The target is a DUF192 domain-containing protein from Conexibacter, or possibly one domain of it: MCPNRLLPLARQPLLPPLDRLDARRAATPLARLRGLAGIAPDEVAATTALLLPRTRSIHTFAMRFPLDLVWIGHDGRAVRIDAAVPPRRLRACARAAEVLELPAGTALVARLRPGAPVR

The starting binder is a nanobody of 121 residues: QVQLVESGGGLVQAGGSLRLSCAASGFIVSLYEMHWYRQAPGKEREWVAAITPGDGKTHYADSVKGRFTISRDNAKNTVYLQMNSLKPEDTAVYYCNVIVEDDSGTLNKYWGQGTQVTVSS

Computed backbone of the complex, before any changes:
Amino acid sequence: MCPNRLLPLARQPLLPPLDRLDARRAATPLARLRGLAGIAPDEVAATTALLLPRTRSIHTFAMRFPLDLVWIGHDGRAVRIDAAVPPRRLRACARAAEVLELPAGTALVARLRPGAPVR
Amino acid sequence: QVQLVESGGGLVQAGGSLRLSCAASGFIVSLYEMHWYRQAPGKEREWVAAITPGDGKTHYADSVKGRFTISRDNAKNTVYLQMNSLKPEDTAVYYCNVIVEDDSGTLNKYWGQGTQVTVSS
């Protein structure tokens, strides 16, 4: 089930195997700032993902669960994957054009490696 | 079919220790990221710890770091939470959690039934 706050956001197509995620695009500055913050662990679905365009740094201060982060370069390929980033942290990737945020623990992200096409 | 069964909870004095177990079936624990959560009465469910697949890196919530240790025994297909220096605020039902794909490749989130931990002052 998609969290209510994410429903208005446009879907973001991703390449296999990530196309199995219900990925949405955080197109506004407010959506990028909020990310997945404040969403309860039992309200977030296994398939939930949020792409933050034009984003090279994120924080997890208001997160209620750990995040997996896929940092995506200008070529649409993964440049770095940060697994199980706890709440109340800062992360940045200077080579990234954007970042995909999702609840930590999806098997799809665990098998992804740098260089893999994402979008 | 995926199943998670927590055990090892109980009543313990502050400063004491407990080890929780999460016996898993229907998947191989070392191939998936395994999590512990907890929920105290009247409070929202709170993330506690995670262990990553393969390399077994561990991550902890700030409130338990240095006191709790997540681990796994791949031969028994079981995940553990060693809880030391327990405090009354650790009182909660503890749940293990995993995300596993089904036969069609659909991701599903699974929770165990929980095990009660009560820390008396």

The site is mostly loops and short helical stretches. Target prolines and alanines, including Pro41, Ala46, Pro66, Pro86 and Ala104, offer nonpolar surface, while Arg20, Arg64, Arg88 and Arg111 supply positive charge. The nanobody meets it with both its CDR loops and its framework.

Every structure and binding outcome here is computed, and none is measured. Residues are numbered sequentially along each chain, with no antibody numbering scheme. Each mutant is made from the reference, the best design so far, and compared with it.

## Mutant 1: position 101

Problem. Binder Glu101, in CDR3, forms a salt bridge with target Arg111. In what direction, if any, does Glu101 to Arg move predicted binding?

Solution. Sharply downward. The mutant finds no reliable placement on the target. The edit turns an attraction into a possible repulsion, which the starting interface apparently cannot absorb.

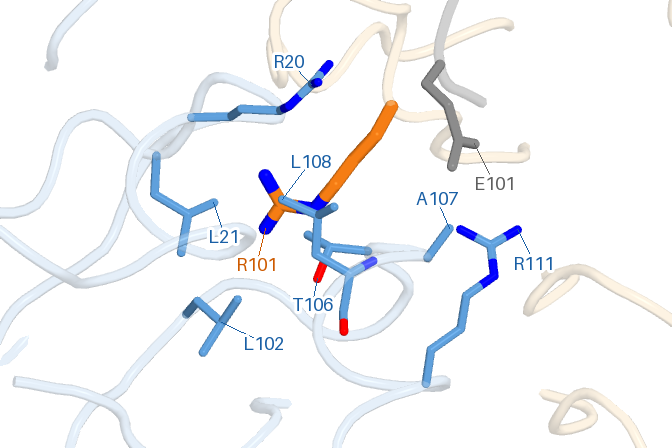
Glu101 to Arg is overlaid on the reference pose near target Arg20 and Arg111, with the old side chain gray, the new one orange and target residues blue. These views use one predicted model apiece and draw its polar contacts as dashes; the text goes by what most predictions agree on, which may be fewer bonds.

## Mutant 2: positions 101 and 106

Problem. Binder Glu101 pairs with target Arg111, while binder Thr106 has no lasting contact. Do Glu101 to Gln and Thr106 to Leu undermine the reference's predicted binding?

Solution. Yes, severely. Again the complex is too uncertain to read. Losing the salt bridge may matter in this setting, but the leucine could share the blame.

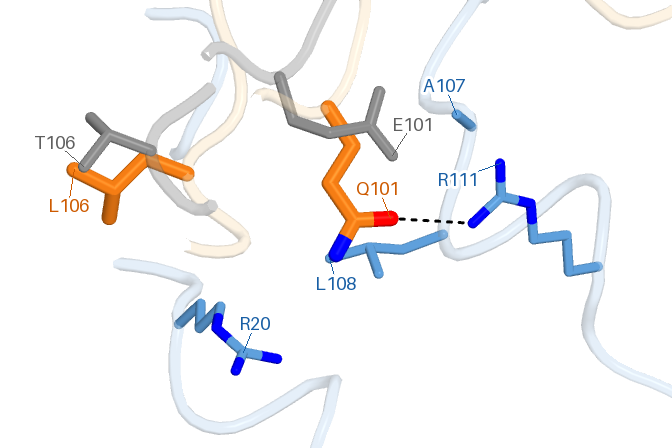
Glu101 to Gln and Thr106 to Leu appear with target Arg20, Leu108 and Arg111.

## Mutant 3: position 35

Problem. Binder His35, in CDR1, rests against target Ala104. Is His35 to Phe predicted to be a gain-of-affinity edit?

Solution. Yes, computed affinity improves. Phe35 reaches target Pro66 and Gly105 as well as Ala104, and its larger, nonpolar ring probably suits these uncharged neighbors. Elsewhere, binder Trp111 meets target Asp42, while binder Tyr32 leaves target Ala107. This mutant becomes the reference.

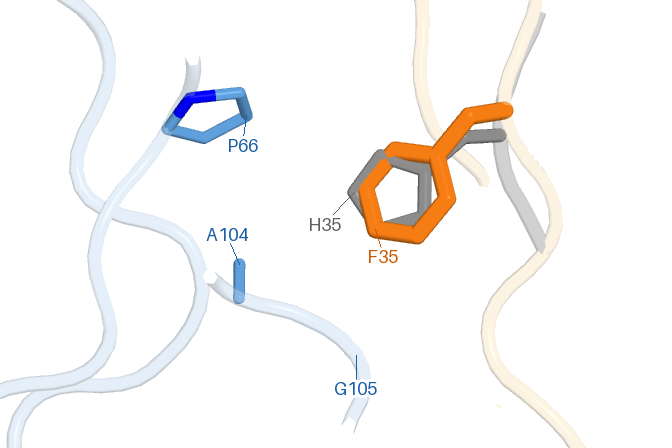
His35 to Phe is shown with target Pro66, Ala104 and Gly105.

## Mutant 4: position 101

Problem. With Phe35 in place, binder Glu101 forms salt bridges to target Arg20 and Arg111. Is Glu101 to Arg now a gain or a loss for predicted binding?

Solution. A gain. Arg101 lies against target Val109 and hydrogen-bonds to its backbone, despite the like charge of target Arg111 nearby. Binder Tyr32 and Leu107 also meet that valine. The same edit fares very badly in mutant 1, so Phe35 seems to steady the complex enough for arginine to find a new role. Arg101 is carried forward.

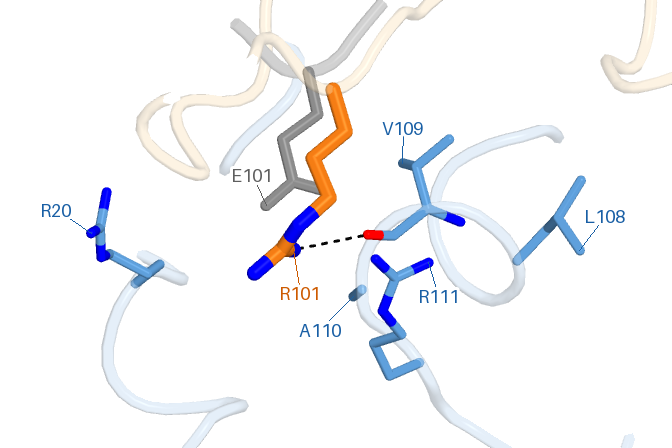
Glu101 to Arg is shown with target Arg20, Val109 and Arg111.

## Mutant 5: position 109

Problem. Binder Lys109, in CDR3, hydrogen-bonds to the backbone of target Pro41 and Val44. Is the Lys109 to Ile mutant a stronger predicted binder than the reference?

Solution. No, far weaker, with no dependable docking arrangement. Isoleucine has neither lysine's reach nor an amino group to offer backbone carbonyls, so the edit probably removes an anchor.

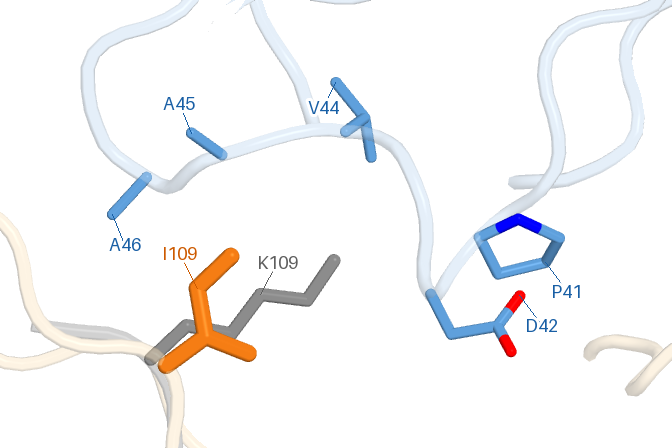
Lys109 to Ile is overlaid on the reference pose beside target Pro41, Asp42 and Val44.

## Mutant 6: positions 54 and 108

Problem. Binder Gly54, in CDR2, has no regular partner, and binder Asn108 grazes target Ala46. Are Gly54 to Arg and Asn108 to Ser together predicted to be affinity-enhancing, affinity-reducing or neutral?

Solution. Affinity-enhancing. Yet Arg54 finds no partner, Ser108 still only grazes target Ala46, and binder Leu107 loses touch with that alanine. The contacts do not explain the gain, and neither edit can be credited alone. Both enter the reference.

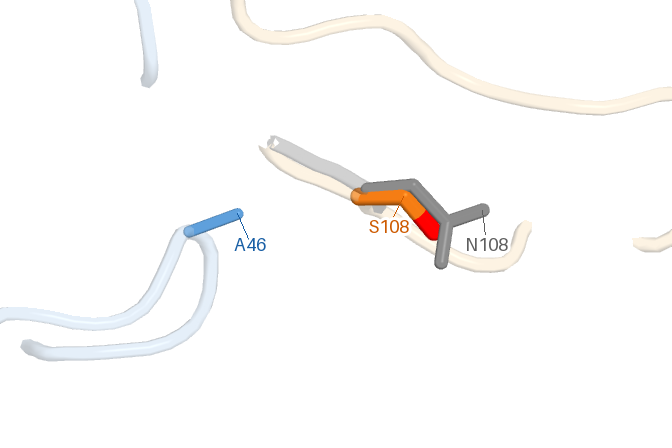
Asn108 to Ser is shown beside target Ala46.

## Mutant 7: position 105

Problem. Binder Gly105, in CDR3, brushes target Arg20. Which way, if at all, does Gly105 to Leu shift modelled binding?

Solution. Downward, even though Leu105 makes fuller contact with target Arg20. Glycine permits backbone angles that leucine disfavors, so the cost may lie in the shape of the loop.

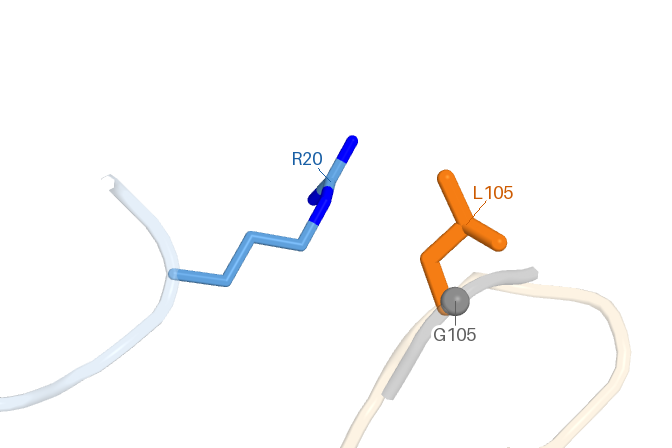
Gly105 to Leu is shown beside target Arg20.

## Mutant 8: position 32

Problem. Binder Tyr32, in CDR1, leans on target Val109. Does Tyr32 to Asn undermine what the reference is predicted to do well?

Solution. Yes, it does. Asn32 keeps no consistent contact with the target. A short polar side chain is probably a poor substitute for a broad ring next to this nonpolar stretch.

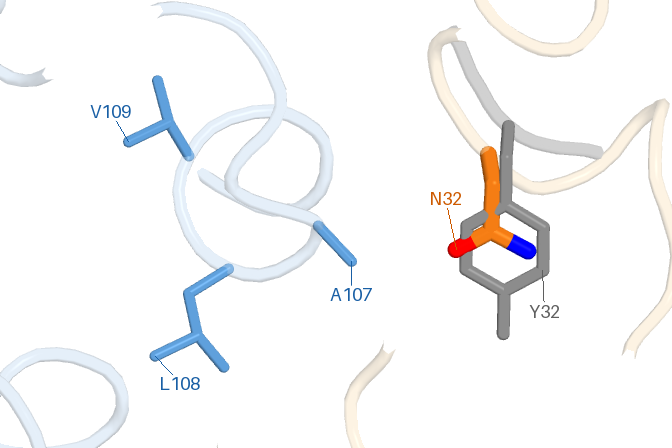
Tyr32 to Asn is shown with target Ala107, Leu108 and Val109.

## Mutant 9: positions 35 and 109

Problem. Binder Phe35 sits against target Pro66 and Ala104, and binder Lys109 bonds to the backbone of target Pro41 and Val44. Do Phe35 to Tyr and Lys109 to Leu bring a computed gain of affinity?

Solution. No, they greatly reduce it, and the binder's position becomes uncertain. As in mutant 5, a nonpolar residue replaces the lysine, which could be explanation enough. We cannot judge Tyr35 separately.

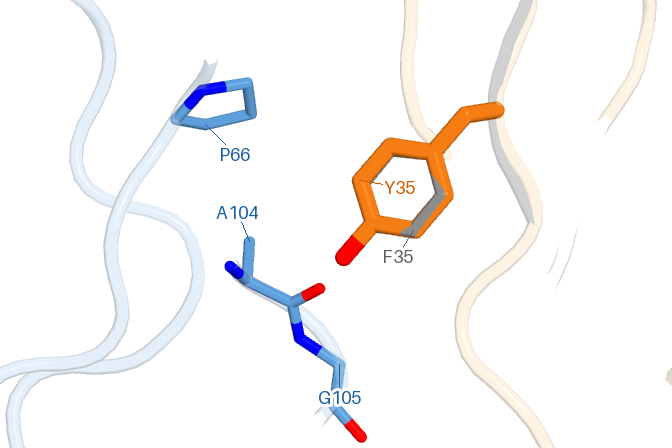
Phe35 to Tyr is overlaid on the reference pose with target Pro66, Ala104 and Gly105.

## Mutant 10: positions 99 and 101

Problem. Binder Ile99 contacts target Ala46. Binder Arg101 lies along target Val109 and Arg111, bonding to the valine's backbone. Are Ile99 to Pro and Arg101 to Pro a predicted gain or loss?

Solution. A large loss. Pro99 touches target Gly105 instead, and Pro101 has no stable contact. Besides removing the arginine's hydrogen bond, the edits restrict the backbone and may distort CDR3.

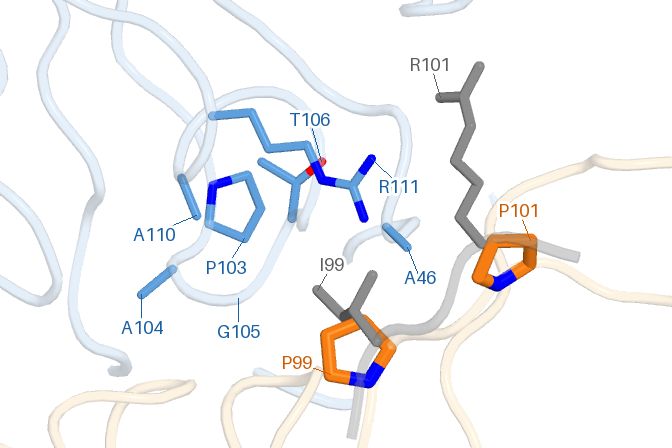
Ile99 to Pro and Arg101 to Pro appear with target Ala46, Gly105 and Arg111.

## Mutant 11: positions 107 and 108

Problem. Binder Leu107 rests on target Val109, and binder Ser108 skims target Ala46. With Leu107 to Ile and Ser108 to Ala, is the mutant predicted to bind more strongly?

Solution. No, about equally. Ile107 touches target Ala46, Thr47, Val109 and Ala110, while Ala108 stays marginal. Similar nonpolar side chains at 107 may do much the same job, and wider contact brings no clear benefit. Neither edit is kept.

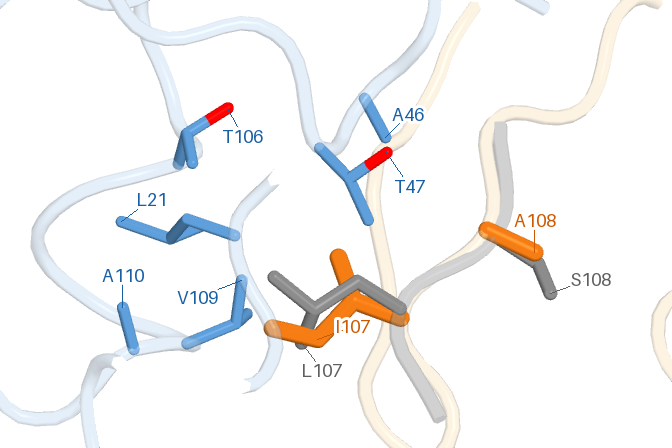
Leu107 to Ile and Ser108 to Ala appear with target Ala46, Thr47, Val109 and Ala110.

## Mutant 12: position 104

Problem. Binder Ser104 hydrogen-bonds through its backbone to target Arg20. Is Ser104 to Trp expected to enhance affinity, reduce it or leave it alone?

Solution. To reduce it. Trp104 makes only glancing contact with target Arg20, and the hydrogen bond disappears. The bulky ring finds no surface to cover and may instead disturb the loop.

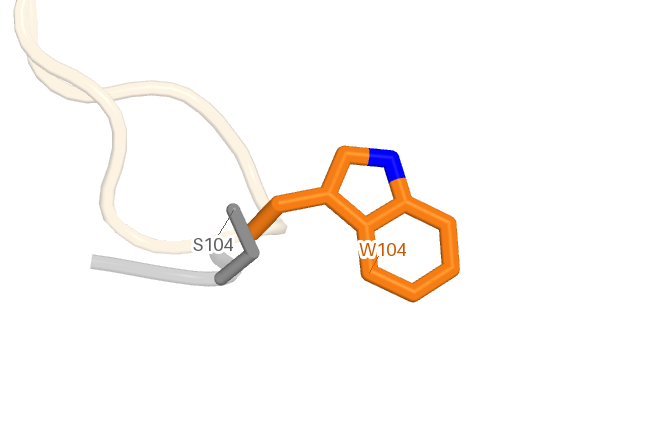
Ser104 to Trp is shown with no target residue close enough to be drawn.

## Mutant 13: positions 106 and 107

Problem. Binder Thr106 lightly touches target Arg20, and binder Leu107 meets target Val109. In what direction, if any, do Thr106 to Ser and Leu107 to Asn move predicted binding?

Solution. Downward. Ser106 remains peripheral, while Asn107 leaves target Val109 to lie against target Ala46 and bond to its backbone. That bond may not repay the lost nonpolar contact, although the edits are not tested apart.

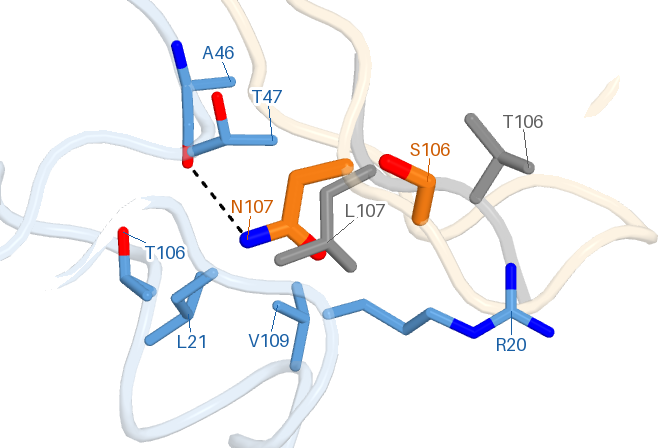
Leu107 to Asn and Thr106 to Ser appear with target Arg20, Ala46, Thr47 and Val109.

## Mutant 14: position 35

Problem. Binder Phe35 lies against target Pro66 and Ala104. Does Phe35 to Met undermine the reference's modelled binding?

Solution. Yes, greatly. Met35 touches the same residues, but binder Tyr32 and Arg101 both lose their packing against target Val109. A flexible chain may position the surrounding interface less well than a flat, rigid ring.

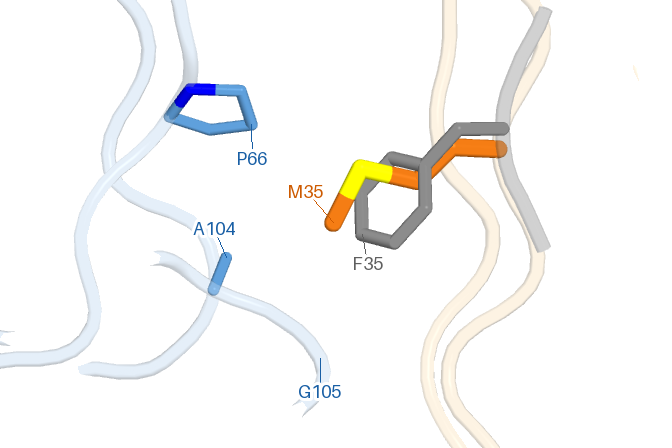
Phe35 to Met is shown with target Pro66, Ala104 and Gly105.

## Mutant 15: position 100

Problem. Binder Val100 just reaches target Val109. Does Val100 to Thr raise predicted affinity?

Solution. No, it is essentially unchanged. Thr100 has no persistent contact. Binder Leu107 gains target Thr47, while binder Tyr32 slips off target Val109. Threonine has nearly valine's shape, which probably suffices at this marginal position. The reference keeps Val100.

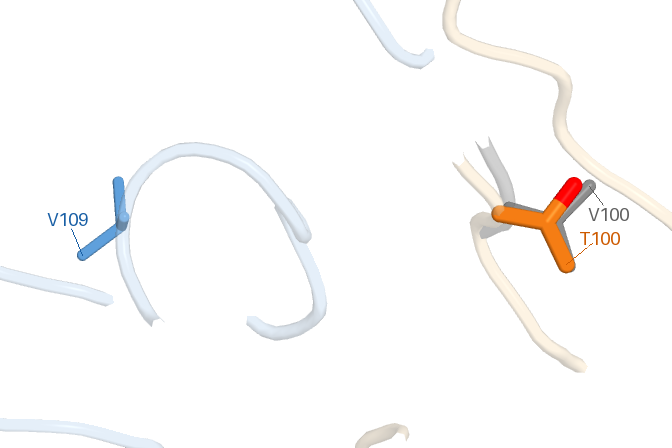
Val100 to Thr is shown near target Val109.

## Mutant 16: position 33

Problem. Binder Glu33, in CDR1, sits near the like charge of target Asp68. Is Glu33 to Leu a gain or a loss for computed binding?

Solution. A gain. Leu33 settles against target Ala84, Ala104 and Gly105. Removing a repulsion while covering nonpolar surface is the likely reason, and it apparently outweighs the lost salt bridge between binder Asp62 and target Arg89. Leu33 joins the reference.

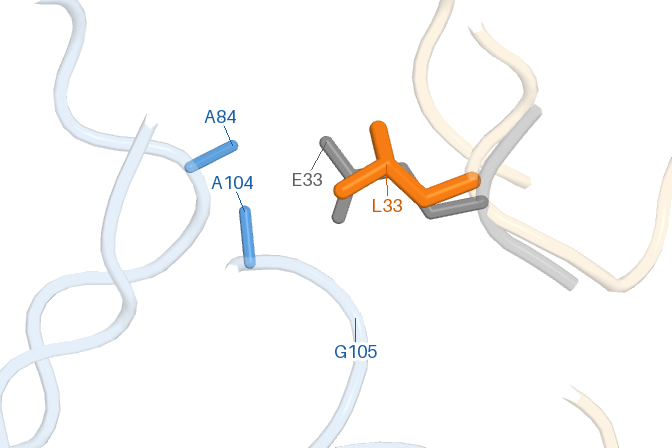
Glu33 to Leu is shown with target Ala84, Ala104 and Gly105.

## Mutant 17: positions 35, 99 and 104

Problem. Binder Phe35 contacts target Pro66 and Ala104, binder Ile99 contacts target Ala46, and the backbone of binder Ser104 bonds to target Arg20. Do Phe35 to His, Ile99 to Tyr and Ser104 to Asp make a stronger predicted binder?

Solution. Yes, stronger. His35 keeps both contacts and adds a hydrogen bond to the backbone of target Ala104. Tyr99 spans target Ala46, Pro103 and Thr106, while Asp104 merely brushes target Arg20. Binder Arg45 also gains a salt bridge to target Asp42. The rings may fit well together, but no single edit can take the credit. All three are carried forward.

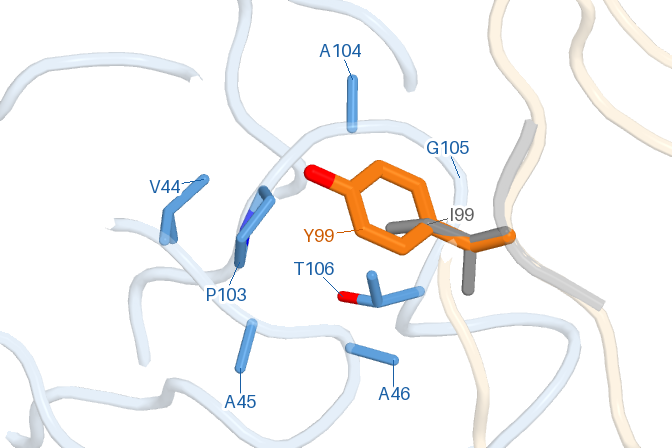
Ile99 to Tyr is shown with target Ala46, Pro103 and Thr106.

## Mutant 18: positions 59 and 99

Problem. Binder His59, in CDR2, covers target Ala84 and Pro86, and binder Tyr99 covers target Ala46, Pro103 and Thr106. Are His59 to Asn and Tyr99 to Val together predicted to be affinity-enhancing, affinity-reducing or neutral?

Solution. Affinity-reducing. Asn59 retains only target Pro86, and Val99 hardly reaches target Ala46 and Val109. Binder His35 loses target Ala104, and the salt bridge from binder Arg45 disappears. The smaller side chains probably underfill the interface, though their shares are unknown.

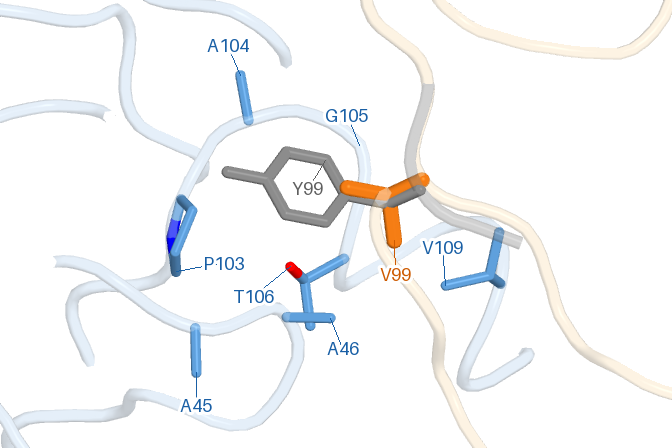
Tyr99 to Val is shown with target Ala46, Pro103, Thr106 and Val109.

## What the target wants

The best design is mutant 17, predicted to bind far better than the start and with a confidently modelled interface. It carries Leu33, Arg54, Tyr99, Arg101, Asp104 and Ser108, with position 35 back at histidine.

Its sequence is: QVQLVESGGGLVQAGGSLRLSCAASGFIVSLYLMHWYRQAPGKEREWVAAITPRDGKTHYADSVKGRFTISRDNAKNTVYLQMNSLKPEDTAVYYCNVYVRDDDGTLSKYWGQGTQVTVSS

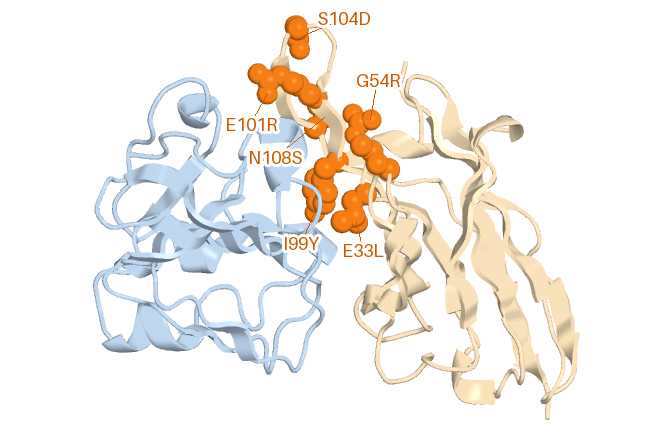
The final complex is shown with the target pale blue, the binder pale orange and the side chains that differ from the start as orange spheres.

The predictions favor a binder that covers the nonpolar patch around target Pro66, Ala84 and Ala104, with leucine at 33 and a ring at 35, either phenylalanine or histidine depending on its neighbors. They also favor Tyr32 and leucine or isoleucine at 107 near target Val109. Binder Tyr99 and His59 belong to the best combination, though neither is tested alone.

Among polar contacts, the predictions favor binder Lys109 reaching the backbone around target Pro41 and Val44. Binder Arg101, bonded to the backbone of target Val109, helps only once the surrounding interface has changed. The framework contacts are retained but untested: binder Trp47 lies on target Pro66, Pro86 and Pro87, and binder Glu44, Arg45 and Asp62 pair with target Arg64, Asp42 and Arg88, respectively.

On the binder, the predictions argue against an acid at 33, methionine at 35, a nonpolar residue at 109, prolines at 99 and 101 together, and bulky side chains at 104 or 105.